Student: The target is a GyrI-like domain-containing protein from Bacillus: MDIKKIEKCGFTGVGFTQTVTFKEARAKKLHGIIRRLRNRYGEISGIREDRGMWAISNHQGGEGFTFYILMETDGRADTLPEGMISFQVPPQTYAHTWHPRHELPEATYQKAYQWVRDQGYEVNTEAFTHMEFYPMNQDLNEPEFDIYIPVTSEKTH

The starting minibinder is: MSEDKKKIIKKLEEEVNSGKVKTPREVYKLFLKLANELGDKSLASAVFVLIVMKAEDIENAKELIEFIKKIN

Computed backbone of the complex, before any changes:
Amino acid sequence: MDIKKIEKCGFTGVGFTQTVTFKEARAKKLHGIIRRLRNRYGEISGIREDRGMWAISNHQGGEGFTFYILMETDGRADTLPEGMISFQVPPQTYAHTWHPRHELPEATYQKAYQWVRDQGYEVNTEAFTHMEFYPMNQDLNEPEFDIYIPVTSEKTH
Amino acid sequence: MSEDKKKIIKKLEEEVNSGKVKTPREVYKLFLKLANELGDKSLASAVFVLIVMKAEDIENAKELIEFIKKIN
């Protein structure tokens, strides 16, 4: 598994958001919202990357989290398709790795967070907890995706 | 296992064994409270992500503690 620090420019995401409880997430409710974007992304103007969708999770310390599923756009559209929102992803530094199909996602995340700690970086949750890039045609029951963990520091703790 | 995690796990086990904490929901809430008190954002984020991905199989407090132990 190859994990590395990267810098990414910000972008404007367009798609759907939902705040869910952990129970709702465990009942695969998020698959519904992901499929909804997969079915409707053709309505979005200014898409810059059509090979996949950005998934963002933001946890504020409660029993749930806010989930975003977004297409990356140029941010120039005057109007959004019905029911969609716009979300601004800031430019940030990330720990980046790939989660391969047929492996356990939690094992990939465990290694990624351990790497962040071992390298002396700090997690940065000011904008959101983490971001993933889902290939447009991934199997939601056997997922594979890029993982981006926001980090703020190169300091050794 | 990190030192912060060891401290949190010890407290979780004490509270479950005494009967003060009974459910997975209560274990998770106490975990987050303790991680926040220690200022360990990486541990809190890692556990959050892994609970989202796997916690549907966890039906009791002791099982959730064991699941958290497996997280680096």
């Amino acid at each position: 598994m190859d994990i590395k620090k990267i810098e990414k420019c910000g972008f404007t995401g367009v798609g759907f958001t939902q705040t869910v409880t952990f129970k709702e997430a465990r009942a695969k409710k998020l698959h519904g919202i992901i499929r909804r974007l997969r079915n409707r992304y053709g309505e979005i103007s200014g898409i810059r990357e059509d090979r996949g969708m950005w998934a963002i999770s933001n946890h504020q310390g409660g029993e749930g989290f806010t989930f975003y599923i977004l297409m990356e756009t140029d941010g120039r559209a005057d109007t959004l398709p019905e029911g969609m929102i716009s979300f601004q992803v800031p430019p940030q530094t990330y720990a980046h790795t790939w989660h391969p199909r047929h492996e356990l996602p939690e094992a990939t995340y465990q290694k990624a967070y351990q790497w962040v700690r071992d390298q002396g970086y700090e997690v940065n949750t000011e904008a959101f907890t983490h971001m993933e890039f889902y290939p447009m045609n991934q199997d939601l029951n056997e997922p594979e995706f890029d993982i981006y963990i926001p980090v703020t520091s190169e300091k050794t703790h | 296992m990190s030192e912060d995690k060891k401290k949190i796990i010890k407290k979780l086990e004490e509270e479950v064994n005494s009967g003060k904490v009974k459910t997975p929901r209560e274990v998770y809430k106490l975990f987050l409270k303790l991680a926040n008190e220690l200022g360990d954002k990486s541990l809190a984020s890692a556990v959050f992500v892994l609970i989202v991905m796997k916690a549907e199989d966890i039906e009791n407090a002791k099982e959730l503690i064991e699941f958290i132990k497996k997280i680096n």

Every structure and binding outcome here is predicted, not measured.

In brief, what is the predicted effect of binder changes Tyr28→Ala + Lys29→Val + Ala55→Leu?

Tutor: A large improvement. Ala28 gives up tyrosine's packing against target Phe22 and His59, and its hydrogen bond to the latter. Val29 trades a salt bridge with target Glu63 for packing against Glu63 and Phe22. Leu55 also reaches Phe22, replacing a backbone hydrogen bond to target Arg26. Surrounding that aromatic ring with nonpolar groups probably helps, though no single change can take credit. This mutant becomes the baseline.

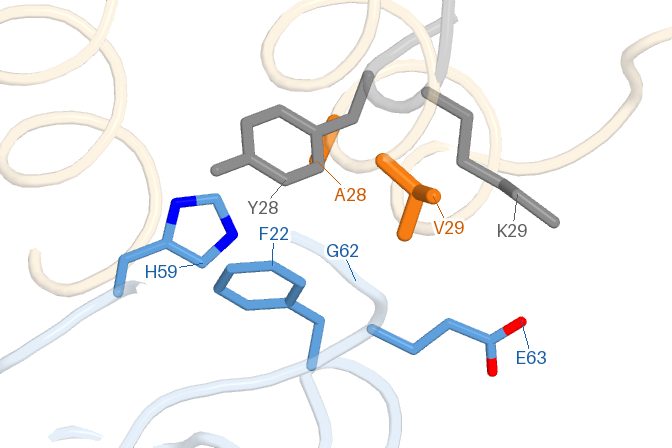
Lys29→Val and Tyr28→Ala near target Phe22, His59 and Glu63, with old side chains gray, new ones orange and target residues blue. These views use one predicted model apiece and draw its polar contacts as dashes; a bond that most other predictions lack is treated as absent in the text.

Student: Is it correct that Lys41→Arg + Ser45→Thr + Phe48→Ile outperforms the baseline?

Tutor: No, it is predicted to underperform badly, with no reliable placement. In the baseline, Lys41 only grazes the target, Ser45 meets target Tyr113, and Phe48 nestles among target Phe22, Ser57, His59, Phe65, Thr129 and His130. Losing that ring is a plausible cause, but isn't isolated here.

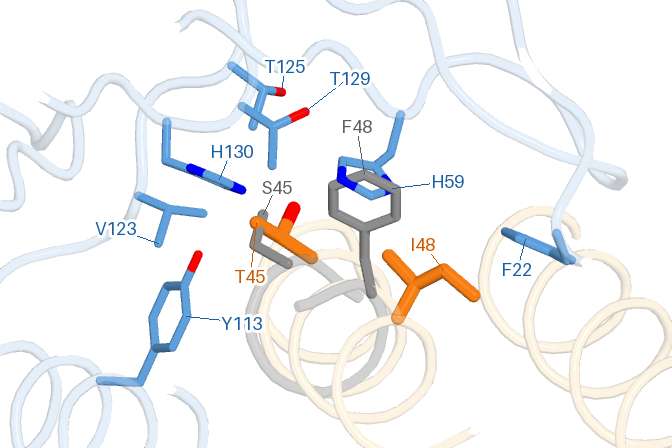
Phe48→Ile and Ser45→Thr near target Phe22, His59 and Tyr113.

Student: Can you tell me whether Asn72→Leu improves affinity?

Tutor: Predicted affinity drops sharply. The binder's terminal asparagine touches target Gln114 and makes a backbone hydrogen bond to target Arg117. Leucine may suit these polar neighbours poorly, but there is no dependable pose to confirm that.

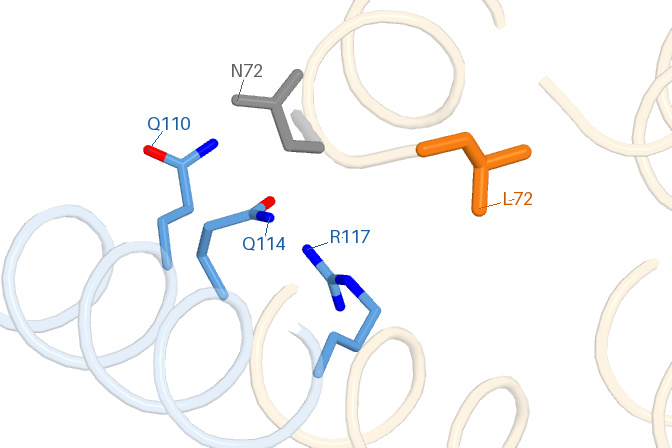
Asn72→Leu near target Gln114 and Arg117.

Student: Is Ser45→His expected to increase affinity?

Tutor: No, a large decrease is expected. Ser45, on the binder's third helix, lies against target Tyr113. The mutant finds no convincing pose, perhaps because histidine needs too much room.

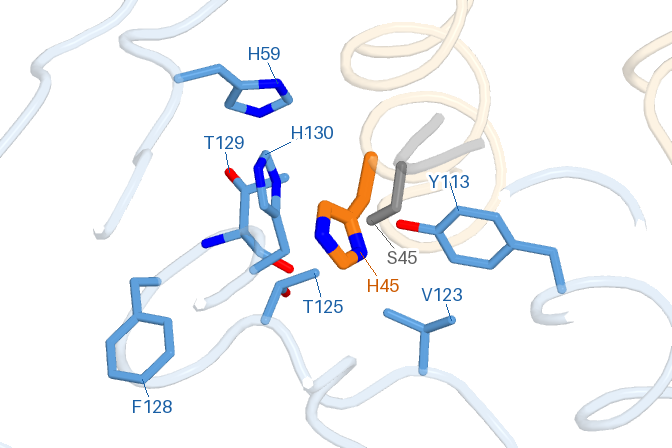
Ser45→His near target Tyr113, Val123 and Thr129.

Student: Does Ser45→Ala + Ala46→Glu improve binding?

Tutor: Yes, in the predictions. Both positions still rest against target Tyr113, and Glu46 adds a salt bridge to target Arg117. Alanine stays small while glutamate complements a nearby positive charge; either could contribute. Both join the baseline.

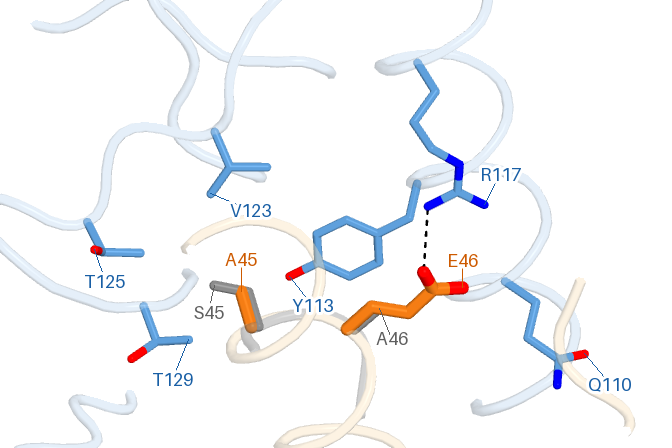
Ser45→Ala and Ala46→Glu near target Tyr113 and Arg117.

Student: Does Arg25→Glu gain or lose affinity?

Tutor: It gains predicted affinity. On the binder's second helix, Arg25 pairs with target Glu63. Glutamate pairs with target Arg26 instead and still touches target Phe22 and Lys23, so a negative charge seems better suited to these basic neighbours. Binder Ala28 also reaches Phe22. The change is kept.

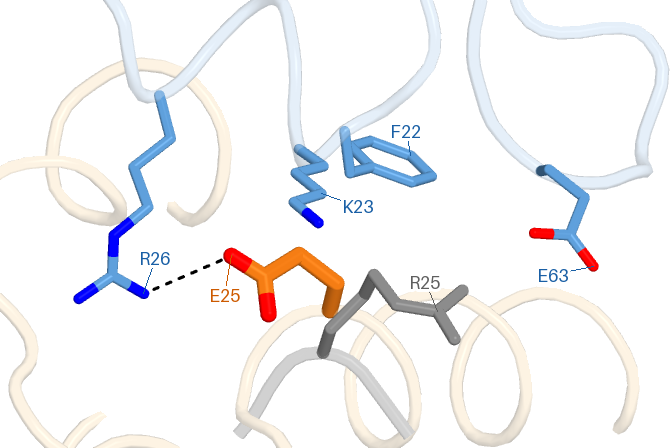
Arg25→Glu near target Lys23, Arg26 and Glu63.

Student: What is the predicted effect of Glu56→Asp?

Tutor: None. The shorter acid loses its salt bridge to target Lys28 but touches both that lysine and target Arg26, suggesting the bridge is dispensable. The baseline keeps Glu56.

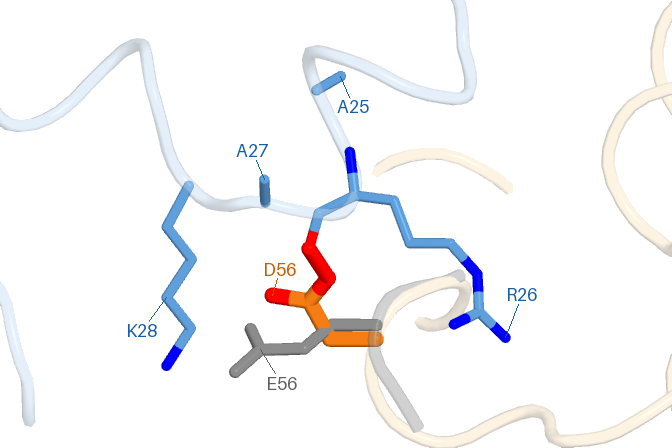
Glu56→Asp near target Arg26 and Lys28.

Student: Is it fair to say Ala45→Leu outperforms the baseline?

Tutor: No, it is predicted to underperform. Leucine extends beyond target Tyr113 to Val123, Thr125 and Thr129, but binder Ser42 loses target Val123, and binder Phe48 loses target His130. The extra bulk may nudge the helix out of position.

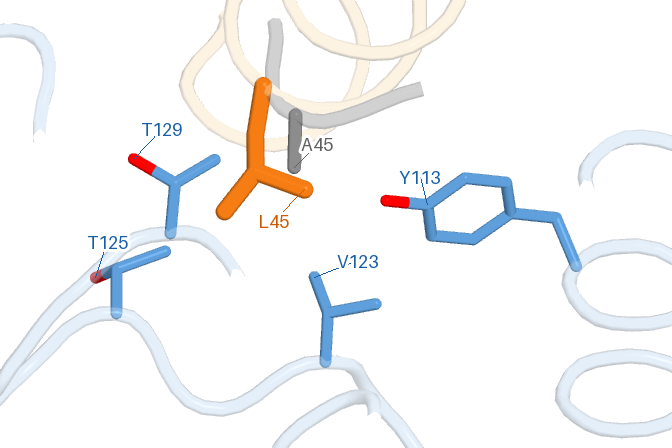
Ala45→Leu near target Tyr113, Val123, Thr125 and Thr129.

Student: Tell me whether Val29→Ala + Ala45→Leu improves affinity.

Tutor: No, computed affinity drops steeply. Leu45 again reaches target Val123, Thr125 and Thr129, now leaving Tyr113. Since this fares worse than Leu45 alone, valine's bulk probably matters. Ala29 still touches target Phe22 and Glu63, however, so its contacts don't explain the difference.

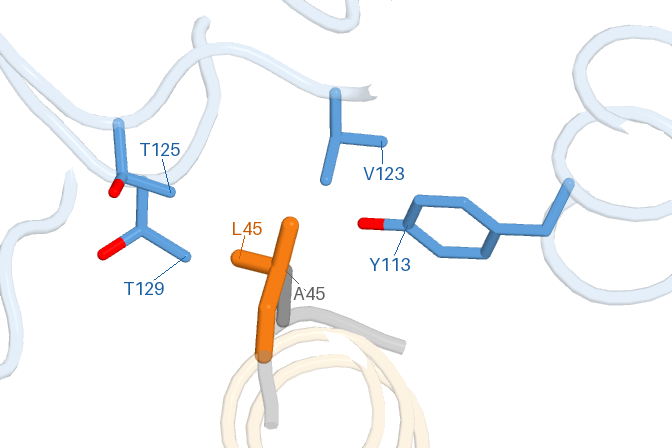
Ala45→Leu in the double mutant, near target Tyr113 and Val123.

Student: Is Met53→Ile expected to increase affinity?

Tutor: Yes, an increase is expected. Methionine lies against target Pro105 and Tyr109, isoleucine against Pro105 and Glu106. Binder Ser42 gains a hydrogen bond to target Arg117, and binder Ile51 reaches target Phe22. The compact, less flexible side chain may seat the helix better. Ile53 enters the baseline.

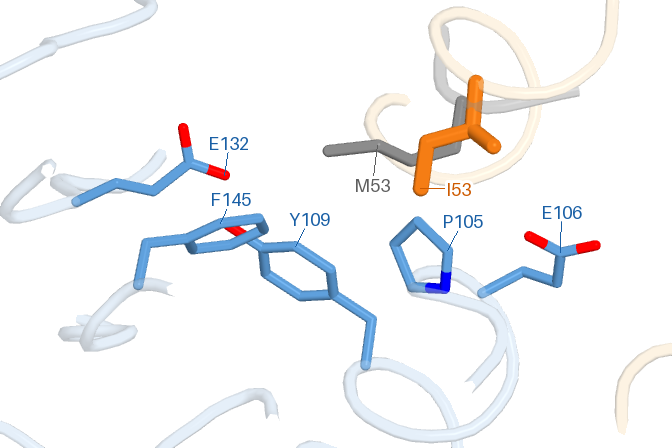
Met53→Ile near target Pro105, Glu106 and Tyr109.

Student: Does Leu50→Phe improve binding?

Tutor: No, modelled binding worsens. Phenylalanine retains leucine's contacts with target Glu106 and Gln110 and adds Tyr109. But hydrogen bonds disappear between binder Ser42 and target Arg117, and between binder Glu56 and the backbone of target Ala27. Accommodating the ring may shift the binder.

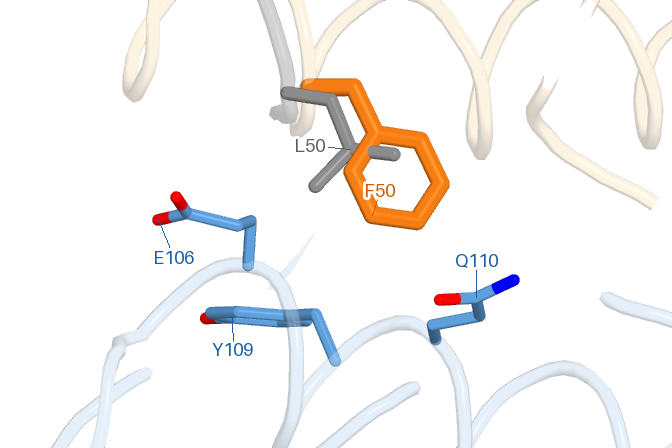
Leu50→Phe near target Glu106, Tyr109 and Gln110.

Student: Does Leu32→Phe + Ala45→Met + Phe48→Trp gain or lose affinity?

Tutor: It loses much predicted affinity. Phe32 leaves target Phe22 and His59 for Gly61, and Met45 leaves target Tyr113 for Val123. Trp48 hydrogen-bonds to target His59 but keeps only that residue and Phe22 from the pocket. Together, the larger side chains probably overcrowd the interface.

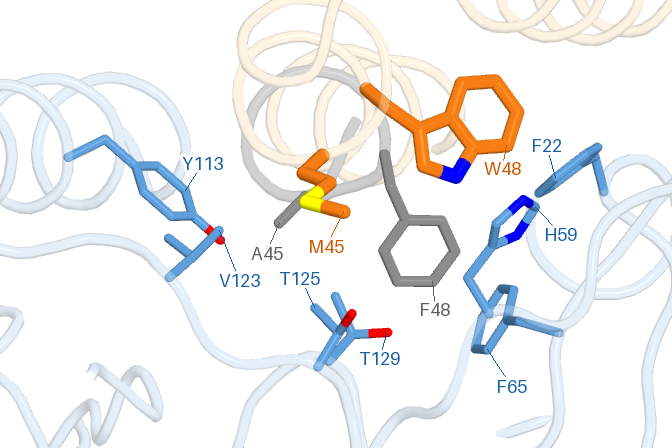
Phe48→Trp and Ala45→Met near target Phe22, His59, Tyr113 and Val123.

Student: Briefly, what is the predicted effect of Ser42→Leu + Glu46→Leu + Glu56→Gln?

Tutor: Essentially none. The polar links to target Arg117 and Ala27 vanish, while Leu42 spreads across target Tyr113, Val116, Arg117 and Val123, and Leu46 covers target Gln110 and Tyr113. Gln56 still touches target Arg26. Added packing may offset the lost bonds. The baseline stands.

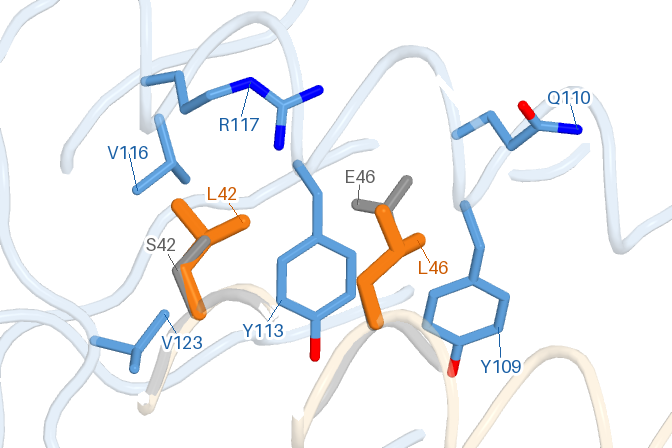
Ser42→Leu and Glu46→Leu near target Tyr113, Val116 and Arg117.

Student: Is it correct that Val49→Gln + Leu50→His outperforms the baseline?

Tutor: No, it is predicted to fall far behind. Position 49 still meets target Tyr109 and His130, even adding a hydrogen bond to the histidine, and position 50 still meets target Glu106 and Gln110. Binder Ser42 loses its bond to target Arg117, but otherwise the contacts explain little. Stripping water from these polar side chains may cost more than the new bond repays.

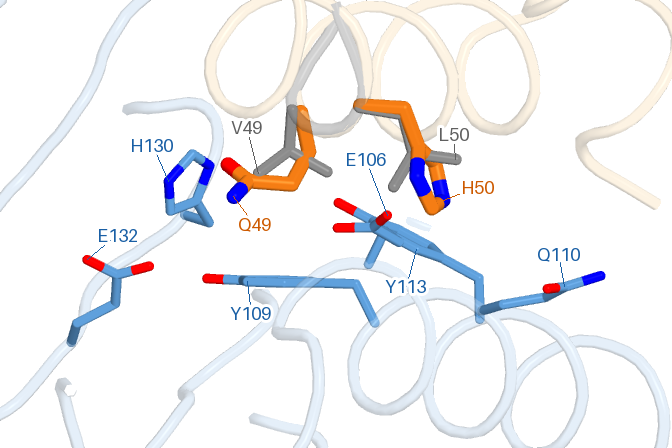
Val49→Gln and Leu50→His near target Glu106, Tyr109 and His130.

Student: Can you say whether Glu46→Phe + Phe48→Trp improves affinity?

Tutor: Predicted affinity falls sharply. Phe46 lies against target Gln110 and Tyr113 but forfeits the salt bridge to Arg117. Trp48 keeps phenylalanine's neighbours, though it may fit awkwardly among them. Either change could be responsible.

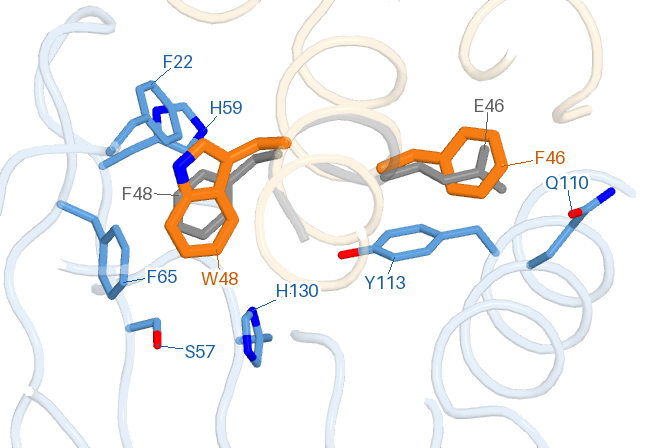
Phe48→Trp and Glu46→Phe near target Phe22, Phe65 and Tyr113.

Student: Is Phe48→Leu expected to increase affinity?

Tutor: No, a decrease is expected. Leucine holds on to target Phe22, His59 and Thr129 but misses Ser57, Phe65 and His130. Although nonpolar, it apparently underfills the pocket.

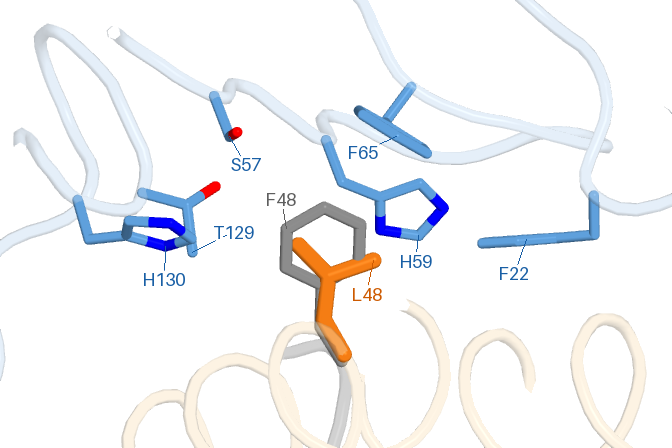
Phe48→Leu near target Phe22, Ser57, Phe65 and His130.

Student: Does Phe48→Gln improve binding?

Tutor: No, modelled binding is far worse. Of the pocket residues, glutamine touches only target His59. It fares worse than leucine, suggesting that polarity compounds the loss of the ring.

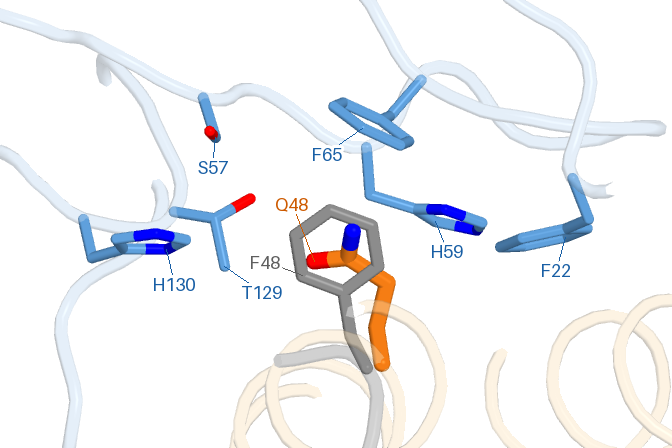
Phe48→Gln near target Phe22, His59 and Phe65.

Student: Which design is best overall?

Tutor: The one carrying Arg25→Glu + Tyr28→Ala + Lys29→Val + Ser45→Ala + Ala46→Glu + Met53→Ile + Ala55→Leu, predicted to bind far better than the start: MSEDKKKIIKKLEEEVNSGKVKTPEEVAVLFLKLANELGDKSLAAEVFVLIVIKLEDIENAKELIEFIKKIN

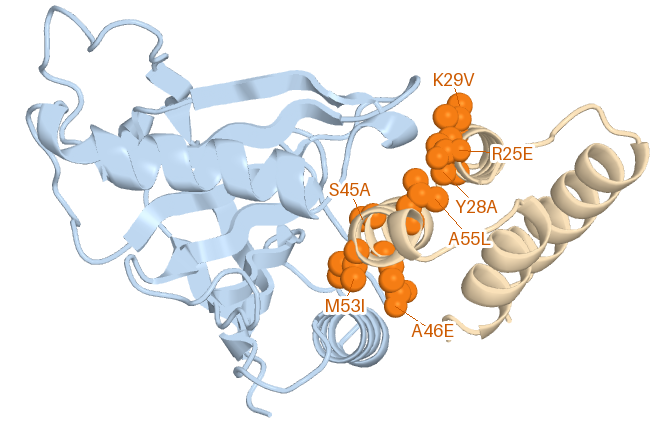
The final complex, with the target pale blue, the binder pale orange and side chains differing from the start as orange spheres.

Student: What does this target want from a binder?

Tutor: The predictions favor a closely fitted nonpolar face on the third helix, centred on binder Phe48 in the pocket lined by target Phe22, His59, Phe65 and His130. Around it, they favor a small residue at binder position 45 and aliphatic ones at 49, 50 and 53, with binder Val29, Leu32 and Leu55 gathered around target Phe22.

At the edges, they favor an acid at binder position 25 facing target Arg26. Binder Ser42 and Glu46 suit target Arg117, although leucines at both do about as well in one combination, and position 56 tolerates similar polar residues.

They disfavor replacing binder Phe48, adding bulk at 45, putting phenylalanine at 50, making 49 and 50 polar together, and swapping the terminal Asn72 for leucine.